Biochemist: The target is a general odorant-binding protein 19d-like from the cat flea, Ctenocephalides felis. The site is a mostly helical surface with a short loop, and the binder is a 94-residue minibinder.

Target sequence: MKIFLVIGTLVALYSAAEAAKYTKEEAKEKLLQIGKDCAVETGASSDDIEKLLQKNIPDSKPGKCMINCVYKKLGVMKDGKYHPDAGIEVSAMVHEHDSELMEKVKKIATECDSEAKGEDECEIAAKAMECGVRMAKEHNLMDAIPI

Starting binder: DDDDDDDDELREERQELKFELQVLIHELDLDDEVVRQLRSIIRFLDDNGDDADNTRRTIRIIRRIIRFLRRGGDIDEEEFEELREAVETLRRRQ

Folding the sequences together gives this model.
């Protein structure tokens, strides 16, 4: 009984991993649609949107809440908290076969957990993005970001 | 209630257009003059949302401009004149 459940679980996990691939361009299109929906939901200004597209952190509440909105739709933010495992999983959808890149992504996502704290979820999301972008620059990974 | 639904639709459409225009400026290697005209449209969308009929006409113009820019990435002289006329139309609607 238990052996059959374990075998079935391994097959399901293996199949899901094989099906979870996006090109960088497909990921970009999905992220842009999410970003558009979040610009509507949060009322972010054109300056907020411009900063985010430049990978800079807006100073405004609506701009920070736009980051939170995007991260919630990706699962990176959930129940008011940053989830590094979800960020690693999202990156793997594009980069799963690049083991060197994925090791750096795991390091970044895990280290940013300590900075992505607070009581305001929009602020937590902004801190997570700031940390993630900063560390991506330090590791020369900016080209891996689909936007 | 009907008035509230119309205002929400226009507000949402303005937000979508602001996002789409910023994405075009970010992604396309557009001439500086085209970027200047697009930024004028973006400023209008940030600043003006009170007159529903004027806003709807303006949105139709902006959506046509966005479609032109997405198809080619480069615009010809006729398309640029349409963009300039759209911006001038926005300036006259105060």
């Amino acid at each position: 009984m238990k052996i059959f459940l374990v075998i079935g679980t391994l097959v399901a996990l293996y199949s899901a991993a094989e099906a979870a691939k996006y090109t960088k361009e497909e990921a970009k299109e999905k992220l842009l649609q999410i970003g558009k929906d979040c610009a509507v939901e949060t009322g972010a200004s054109s300056d907020d949107i411009e900063k985010l597209l430049q990978k800079n952190i807006p100073d405004s509440k609506p701009g920070k809440c736009m980051i939170n909105c995007v991260y919630k739709k990706l699962g990176v933010m959930k129940d008011g908290k940053y989830h590094p495992d979800a960020g690693i999983e999202v990156s793997a959808m594009v980069h799963e076969h690049d083991s060197e890149l994925m090791e750096k992504v795991k390091k970044i996502a895990t280290e940013c957990d300590s900075e992505a704290k607070g009581e305001d979820e929009c602020e937590i999301a902004a801190k997570a993005m700031e940390c993630g972008v900063r560390m991506a620059k330090e590791h020369n990974l900016m080209d891996a970001i689909p936007i | 209630d009907d008035d509230d639904d119309d205002d929400d639709e226009l507000r949402e459409e303005r937000q979508e257009l602001k996002f789409e225009l910023q994405v075009l400026i970010h992604e396309l290697d557009l001439d500086d003059e085209v970027v200047r005209q697009l930024r004028s449209i973006i400023r209008f969308l940030d600043d003006n949302g009170d007159d529903a009929d004027n806003t709807r006409r303006t949105i139709r113009i902006i959506r046509r401009i966005i479609r032109f820019l997405r198809r080619g990435g480069d615009i010809d002289e006729e398309e640029f004149e349409e963009l300039r006329e759209a911006v001038e139309t926005l300036r006259r609607r105060q």

Structural biologist: All structures and binding effects here come from a computer model's assessment of the interface, not from measurement.

Biochemist: What does mutating the binder's glycine 49 to alanine do?

Structural biologist: Predicted binding is stronger, so this becomes the parent sequence. Neither residue makes steady contact from this loop. Elsewhere, binder Gln15 gains packing on target Ala39, Lys18 a hydrogen bond to the target's Ala44 backbone, and Arg43 a salt bridge with target Asp47. Alanine may stiffen the loop and settle the helices.

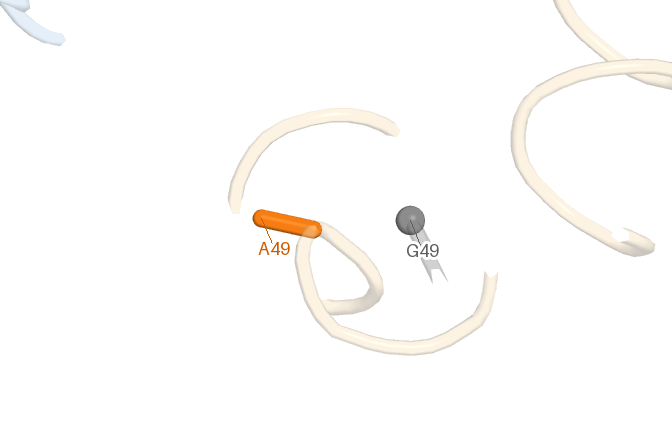
Glycine 49 to alanine, with no target residue near enough to draw; close-ups show old side chains gray, new ones orange and target residues blue. Only one of the repeated predictions is pictured each time, with dashes for its possible hydrogen bonds; the text follows the consensus of the predictions, so the two can differ.

Biochemist: Next, glutamine 15 to alanine with phenylalanine 19 to asparagine?

Structural biologist: That ranks far lower, with no reliable bound structure. In the parent's first helix, Gln15 hydrogen-bonds to the backbone of target Ala39 and Ala44, while Phe19 lies against target Leu32, Gly35, Lys36, Ala39, Ile49 and Met66. Either loss could be responsible.

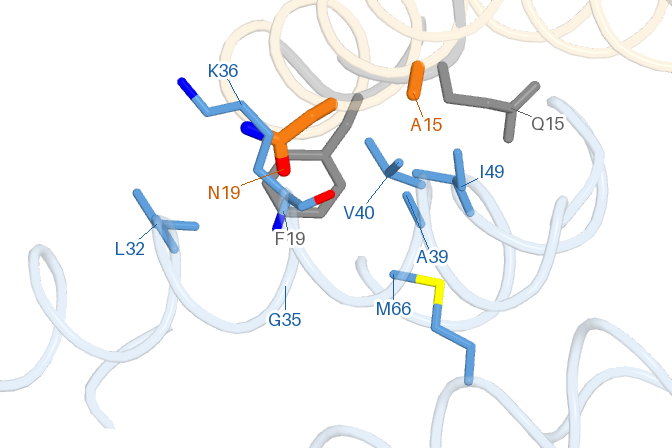
Glutamine 15 to alanine and phenylalanine 19 to asparagine, overlaid on the parent's pose near target Leu32, Ala39, Val40 and Met66.

Biochemist: And phenylalanine 19 to glutamate alone?

Structural biologist: It is a much poorer predicted binder, again without a dependable pose. This mutation trades the ring for a charge in a largely nonpolar patch, where giving up water is probably too costly.

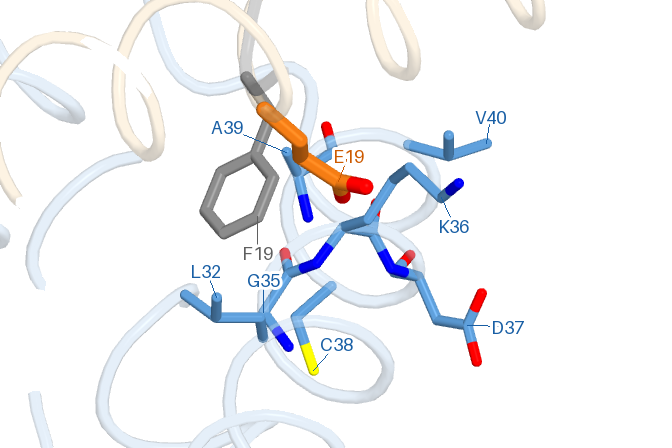
Phenylalanine 19 to glutamate, overlaid on the parent's pose beside target Leu32, Gly35, Lys36 and Ala39.

Biochemist: What about phenylalanine 19 to methionine with arginine 39 to lysine?

Structural biologist: Predicted affinity is lower. Met19 still touches target Gly35, Lys36 and Met66, but loses Leu32, Ala39 and Ile49. On the binder's second helix, Lys39 keeps arginine's salt bridge to target Glu50, while binder Glu16 now sits near the like-charged target Asp37. Reduced packing is a plausible cause, though it isn't isolated.

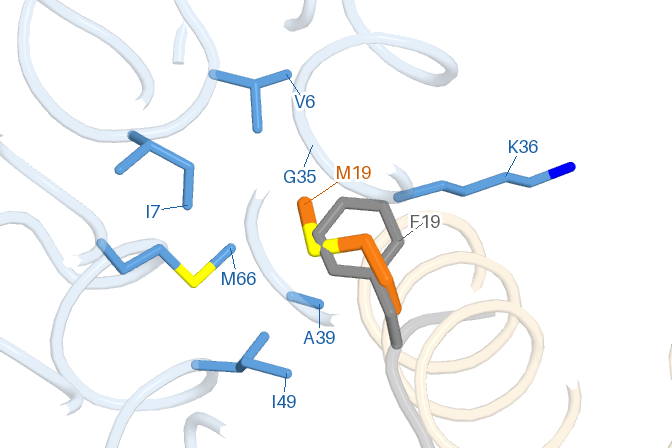
Phenylalanine 19 to methionine, with target Gly35, Lys36, Ala39, Ile49 and Met66.

Biochemist: How do lysine 18 to valine and arginine 43 to tyrosine fare?

Structural biologist: The ranking is essentially unchanged, and the parent stays. Val18 gives up the hydrogen bond to target Ala44 but rests against target Ser46. Tyr43 replaces the salt bridge with hydrogen bonds to target Asp47 and Glu50. The new contacts may offset the lost ones.

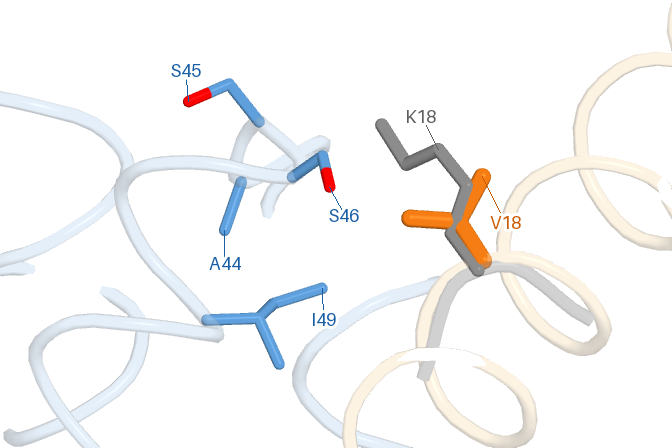
Lysine 18 to valine, with target Ala44, Ser45, Ser46 and Ile49.

Biochemist: Suppose we take arginine 39 to lysine and aspartate 46 to threonine?

Structural biologist: The predicted effect is negative. Lys39 retains the salt bridge with target Glu50, though not the packing. Binder Asp46 lies against target Ser45 and hydrogen-bonds to both backbone and side chain of target Ser46, whereas Thr46 makes no lasting contact. Binder Lys18 also loses its backbone hydrogen bond.

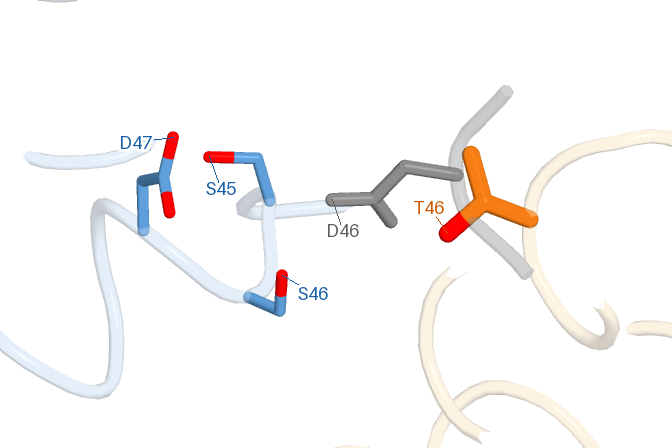
Aspartate 46 to threonine, with target Ser45, Ser46 and Asp47.

Biochemist: Then phenylalanine 19 to proline with aspartate 46 to tryptophan?

Structural biologist: Predicted binding is far weaker, and no trustworthy pose emerges. Proline removes the aromatic ring and tends to disrupt helices, while tryptophan puts bulk where a small carboxylate accepts hydrogen bonds. Their effects can't be separated.

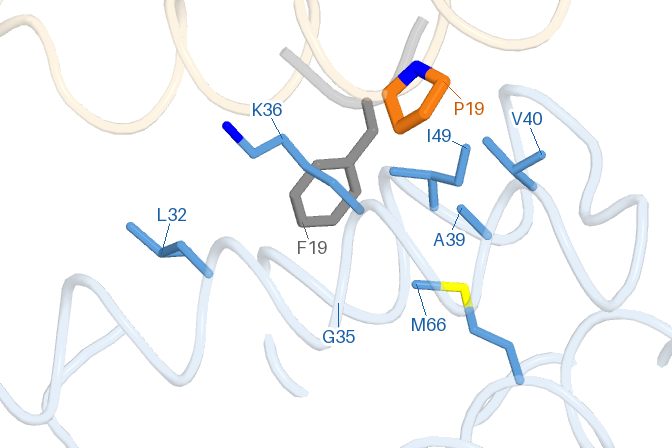
Phenylalanine 19 to proline, with target Leu32, Lys36, Ala39, Ile49 and Met66.

Biochemist: What happens with glutamate 27 to aspartate?

Structural biologist: It ranks lower. The salt bridge from the first helix to target Lys28 survives, but all three contacts gained alongside binder Ala49 disappear. The shorter side chain may shift the binder as it reaches for the lysine.

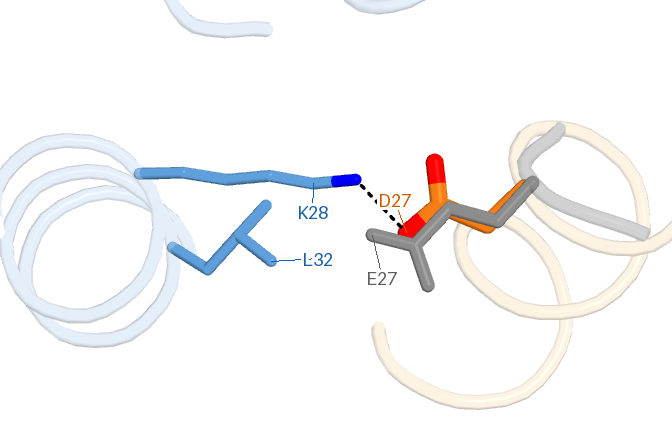
Glutamate 27 to aspartate, with target Lys28 and Leu32.

Biochemist: And arginine 39 to phenylalanine with aspartate 46 to isoleucine?

Structural biologist: The pair gives a poorer predicted binder. Phe39 loses the salt bridge to target Glu50 and finds no steady partner, while Ile46 only grazes target Ser46. Nonpolar side chains seem ill suited to this polar stretch.

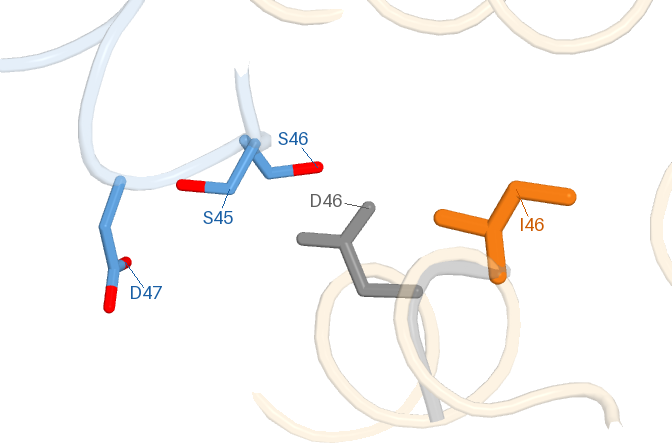
Aspartate 46 to isoleucine, with target Ser45, Ser46 and Asp47.

Biochemist: How about aspartate 8 to arginine with isoleucine 42 to threonine?

Structural biologist: Predicted affinity is higher, and both mutations enter the parent sequence. Position 8, in the first helix, has no steady target contact either way. In the second helix, Thr42 just brushes target Ser46, which Ile42 packs against. Binder Glu16 and Gln22 also lose some packing, so the contacts don't explain the gain.

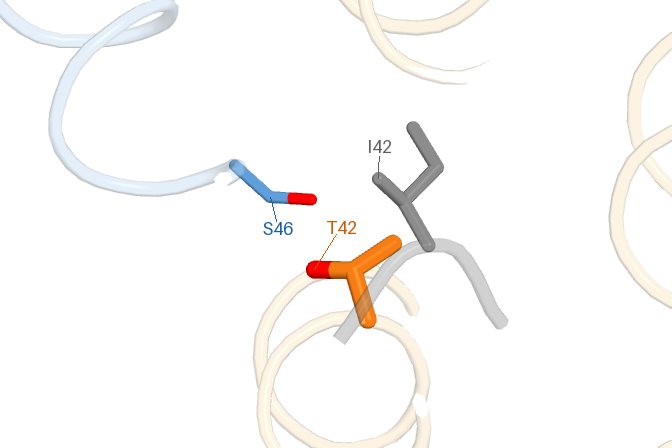
Isoleucine 42 to threonine, beside target Ser46.

Biochemist: What follows from lysine 18 to isoleucine with phenylalanine 80 to valine?

Structural biologist: Predicted binding weakens. Ile18 still touches target Ser46 but loses Ser45 and the Ala44 hydrogen bond. Binder Asp46 loses its bond to the target Ser46 side chain, although binder Gln22 gains one. Position 80, in the fourth helix, makes no steady target contact but could affect the fold.

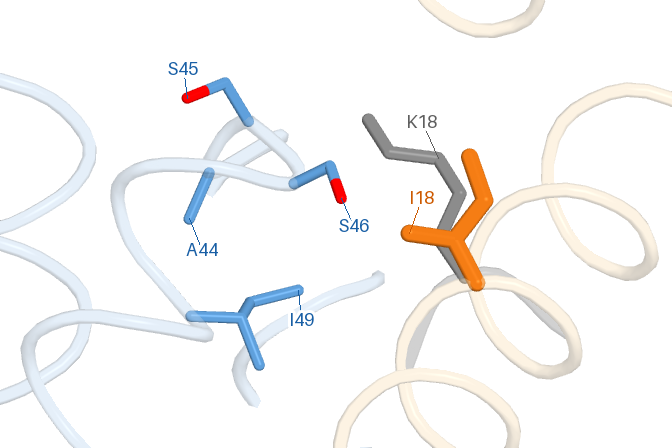
Lysine 18 to isoleucine, with target Ala44, Ser45, Ser46 and Ile49.

Biochemist: And aspartate 46 to serine by itself?

Structural biologist: This ranks lower. The new serine hardly reaches target Ser46, and both hydrogen bonds vanish. That suggests the aspartate matters in its own right, and that a hydroxyl is no substitute.

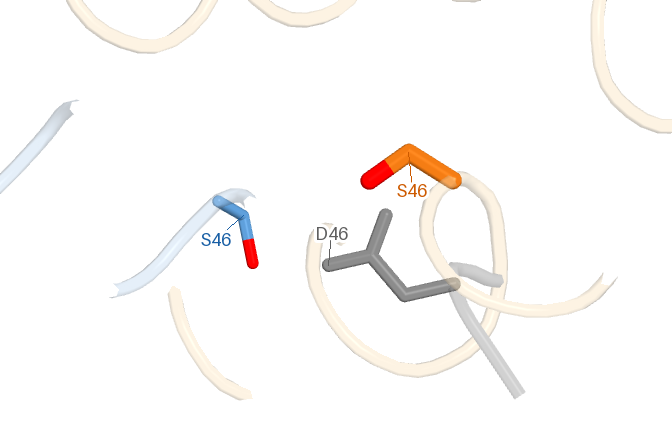
Aspartate 46 to serine near target Ser46, with the parent binder overlaid on the new pose.

Biochemist: What does glutamate 12 to lysine do?

Structural biologist: The predicted effect is neutral, so the parent keeps glutamate. Both residues lean on target Val40 from the first helix, probably through their carbon chains, which would explain why reversing the charge matters little.

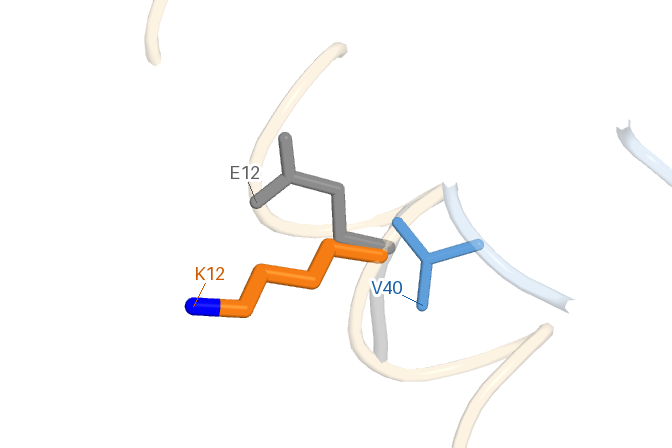
Glutamate 12 to lysine, beside target Val40.

Biochemist: Now lysine 18 to isoleucine with threonine 42 to isoleucine?

Structural biologist: That is a poorer predicted binder. Position 42 skims target Ser46 either way. Ile18 again loses target Ala44 and Ser45, and binder Asp46 again loses a hydrogen bond. The repetition points toward Ile18, but it never appears alone, and Val18 is tolerated alongside Tyr43.

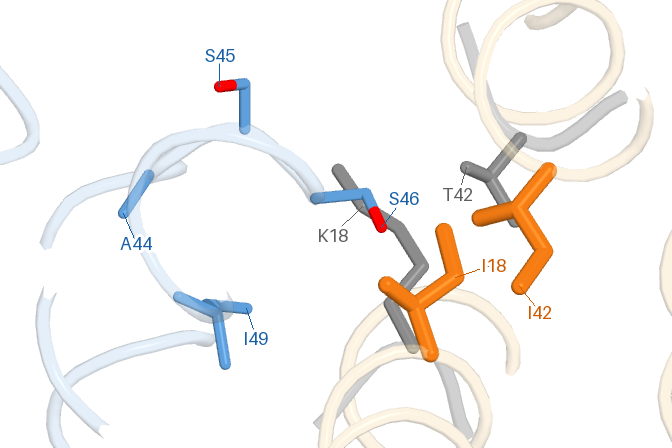
Lysine 18 to isoleucine and threonine 42 to isoleucine, with target Ala44, Ser45, Ser46 and Ile49.

Biochemist: And glutamine 15 to isoleucine with aspartate 46 to glutamate?

Structural biologist: Predicted affinity is much lower. Ile15 still packs against target Ala39 and Val40, but its side chain cannot hydrogen-bond to the backbone as glutamine's does. Glu46 keeps both bonds to target Ser46 while losing Ser45. I suspect position 15 more, though the longer glutamate may contribute.

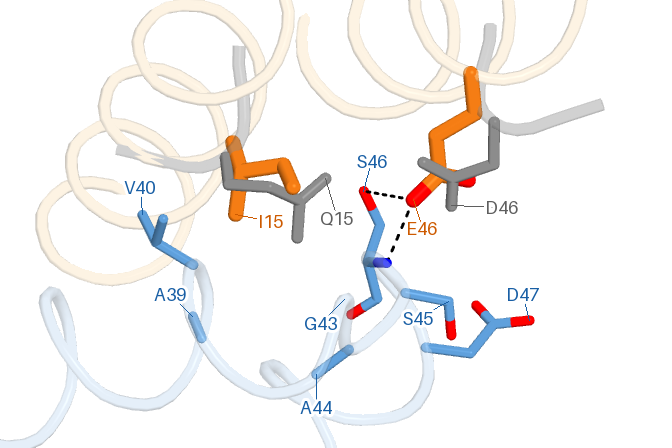
Glutamine 15 to isoleucine and aspartate 46 to glutamate, with target Ala39, Val40, Ala44, Ser45 and Ser46.

Biochemist: Which design is best overall?

Structural biologist: The one combining glycine 49 to alanine, aspartate 8 to arginine and isoleucine 42 to threonine. It ranks far higher than the start, with a confidently predicted interface.

Final binder: DDDDDDDRELREERQELKFELQVLIHELDLDDEVVRQLRSITRFLDDNADDADNTRRTIRIIRRIIRFLRRGGDIDEEEFEELREAVETLRRRQ

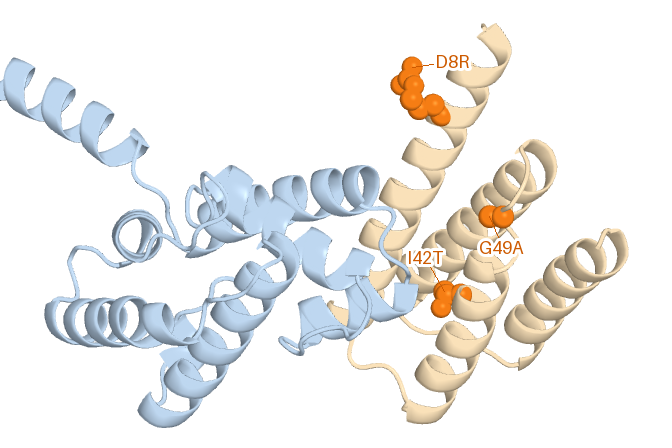
The final complex, with the target pale blue, the binder pale orange and side chains that differ from the start as orange spheres.

Biochemist: So what does this target want from a binder?

Structural biologist: The predictions favor a first helix with aromatic Phe19 on the patch around target Leu32, Ile49 and Met66, and probably Gln15's amide bonding to the target backbone. Binder Val23 and His26 cover target Leu53, while Glu20 and Glu27 pair with target Lys36 and Lys28. The second helix supplies polar partners: Asp46 for target Ser46, Arg39 for target Glu50 and Arg43 for target Asp47.

Position 12 accepts either charge, and the gains come at positions with little or no direct contact. The predictions argue against a charge at 19, shortening Glu27 or replacing Asp46. Less certainly, because these mutations come in pairs, they disfavor other replacements of Phe19, nonpolar residues at 15 or 39, and isoleucine at 18.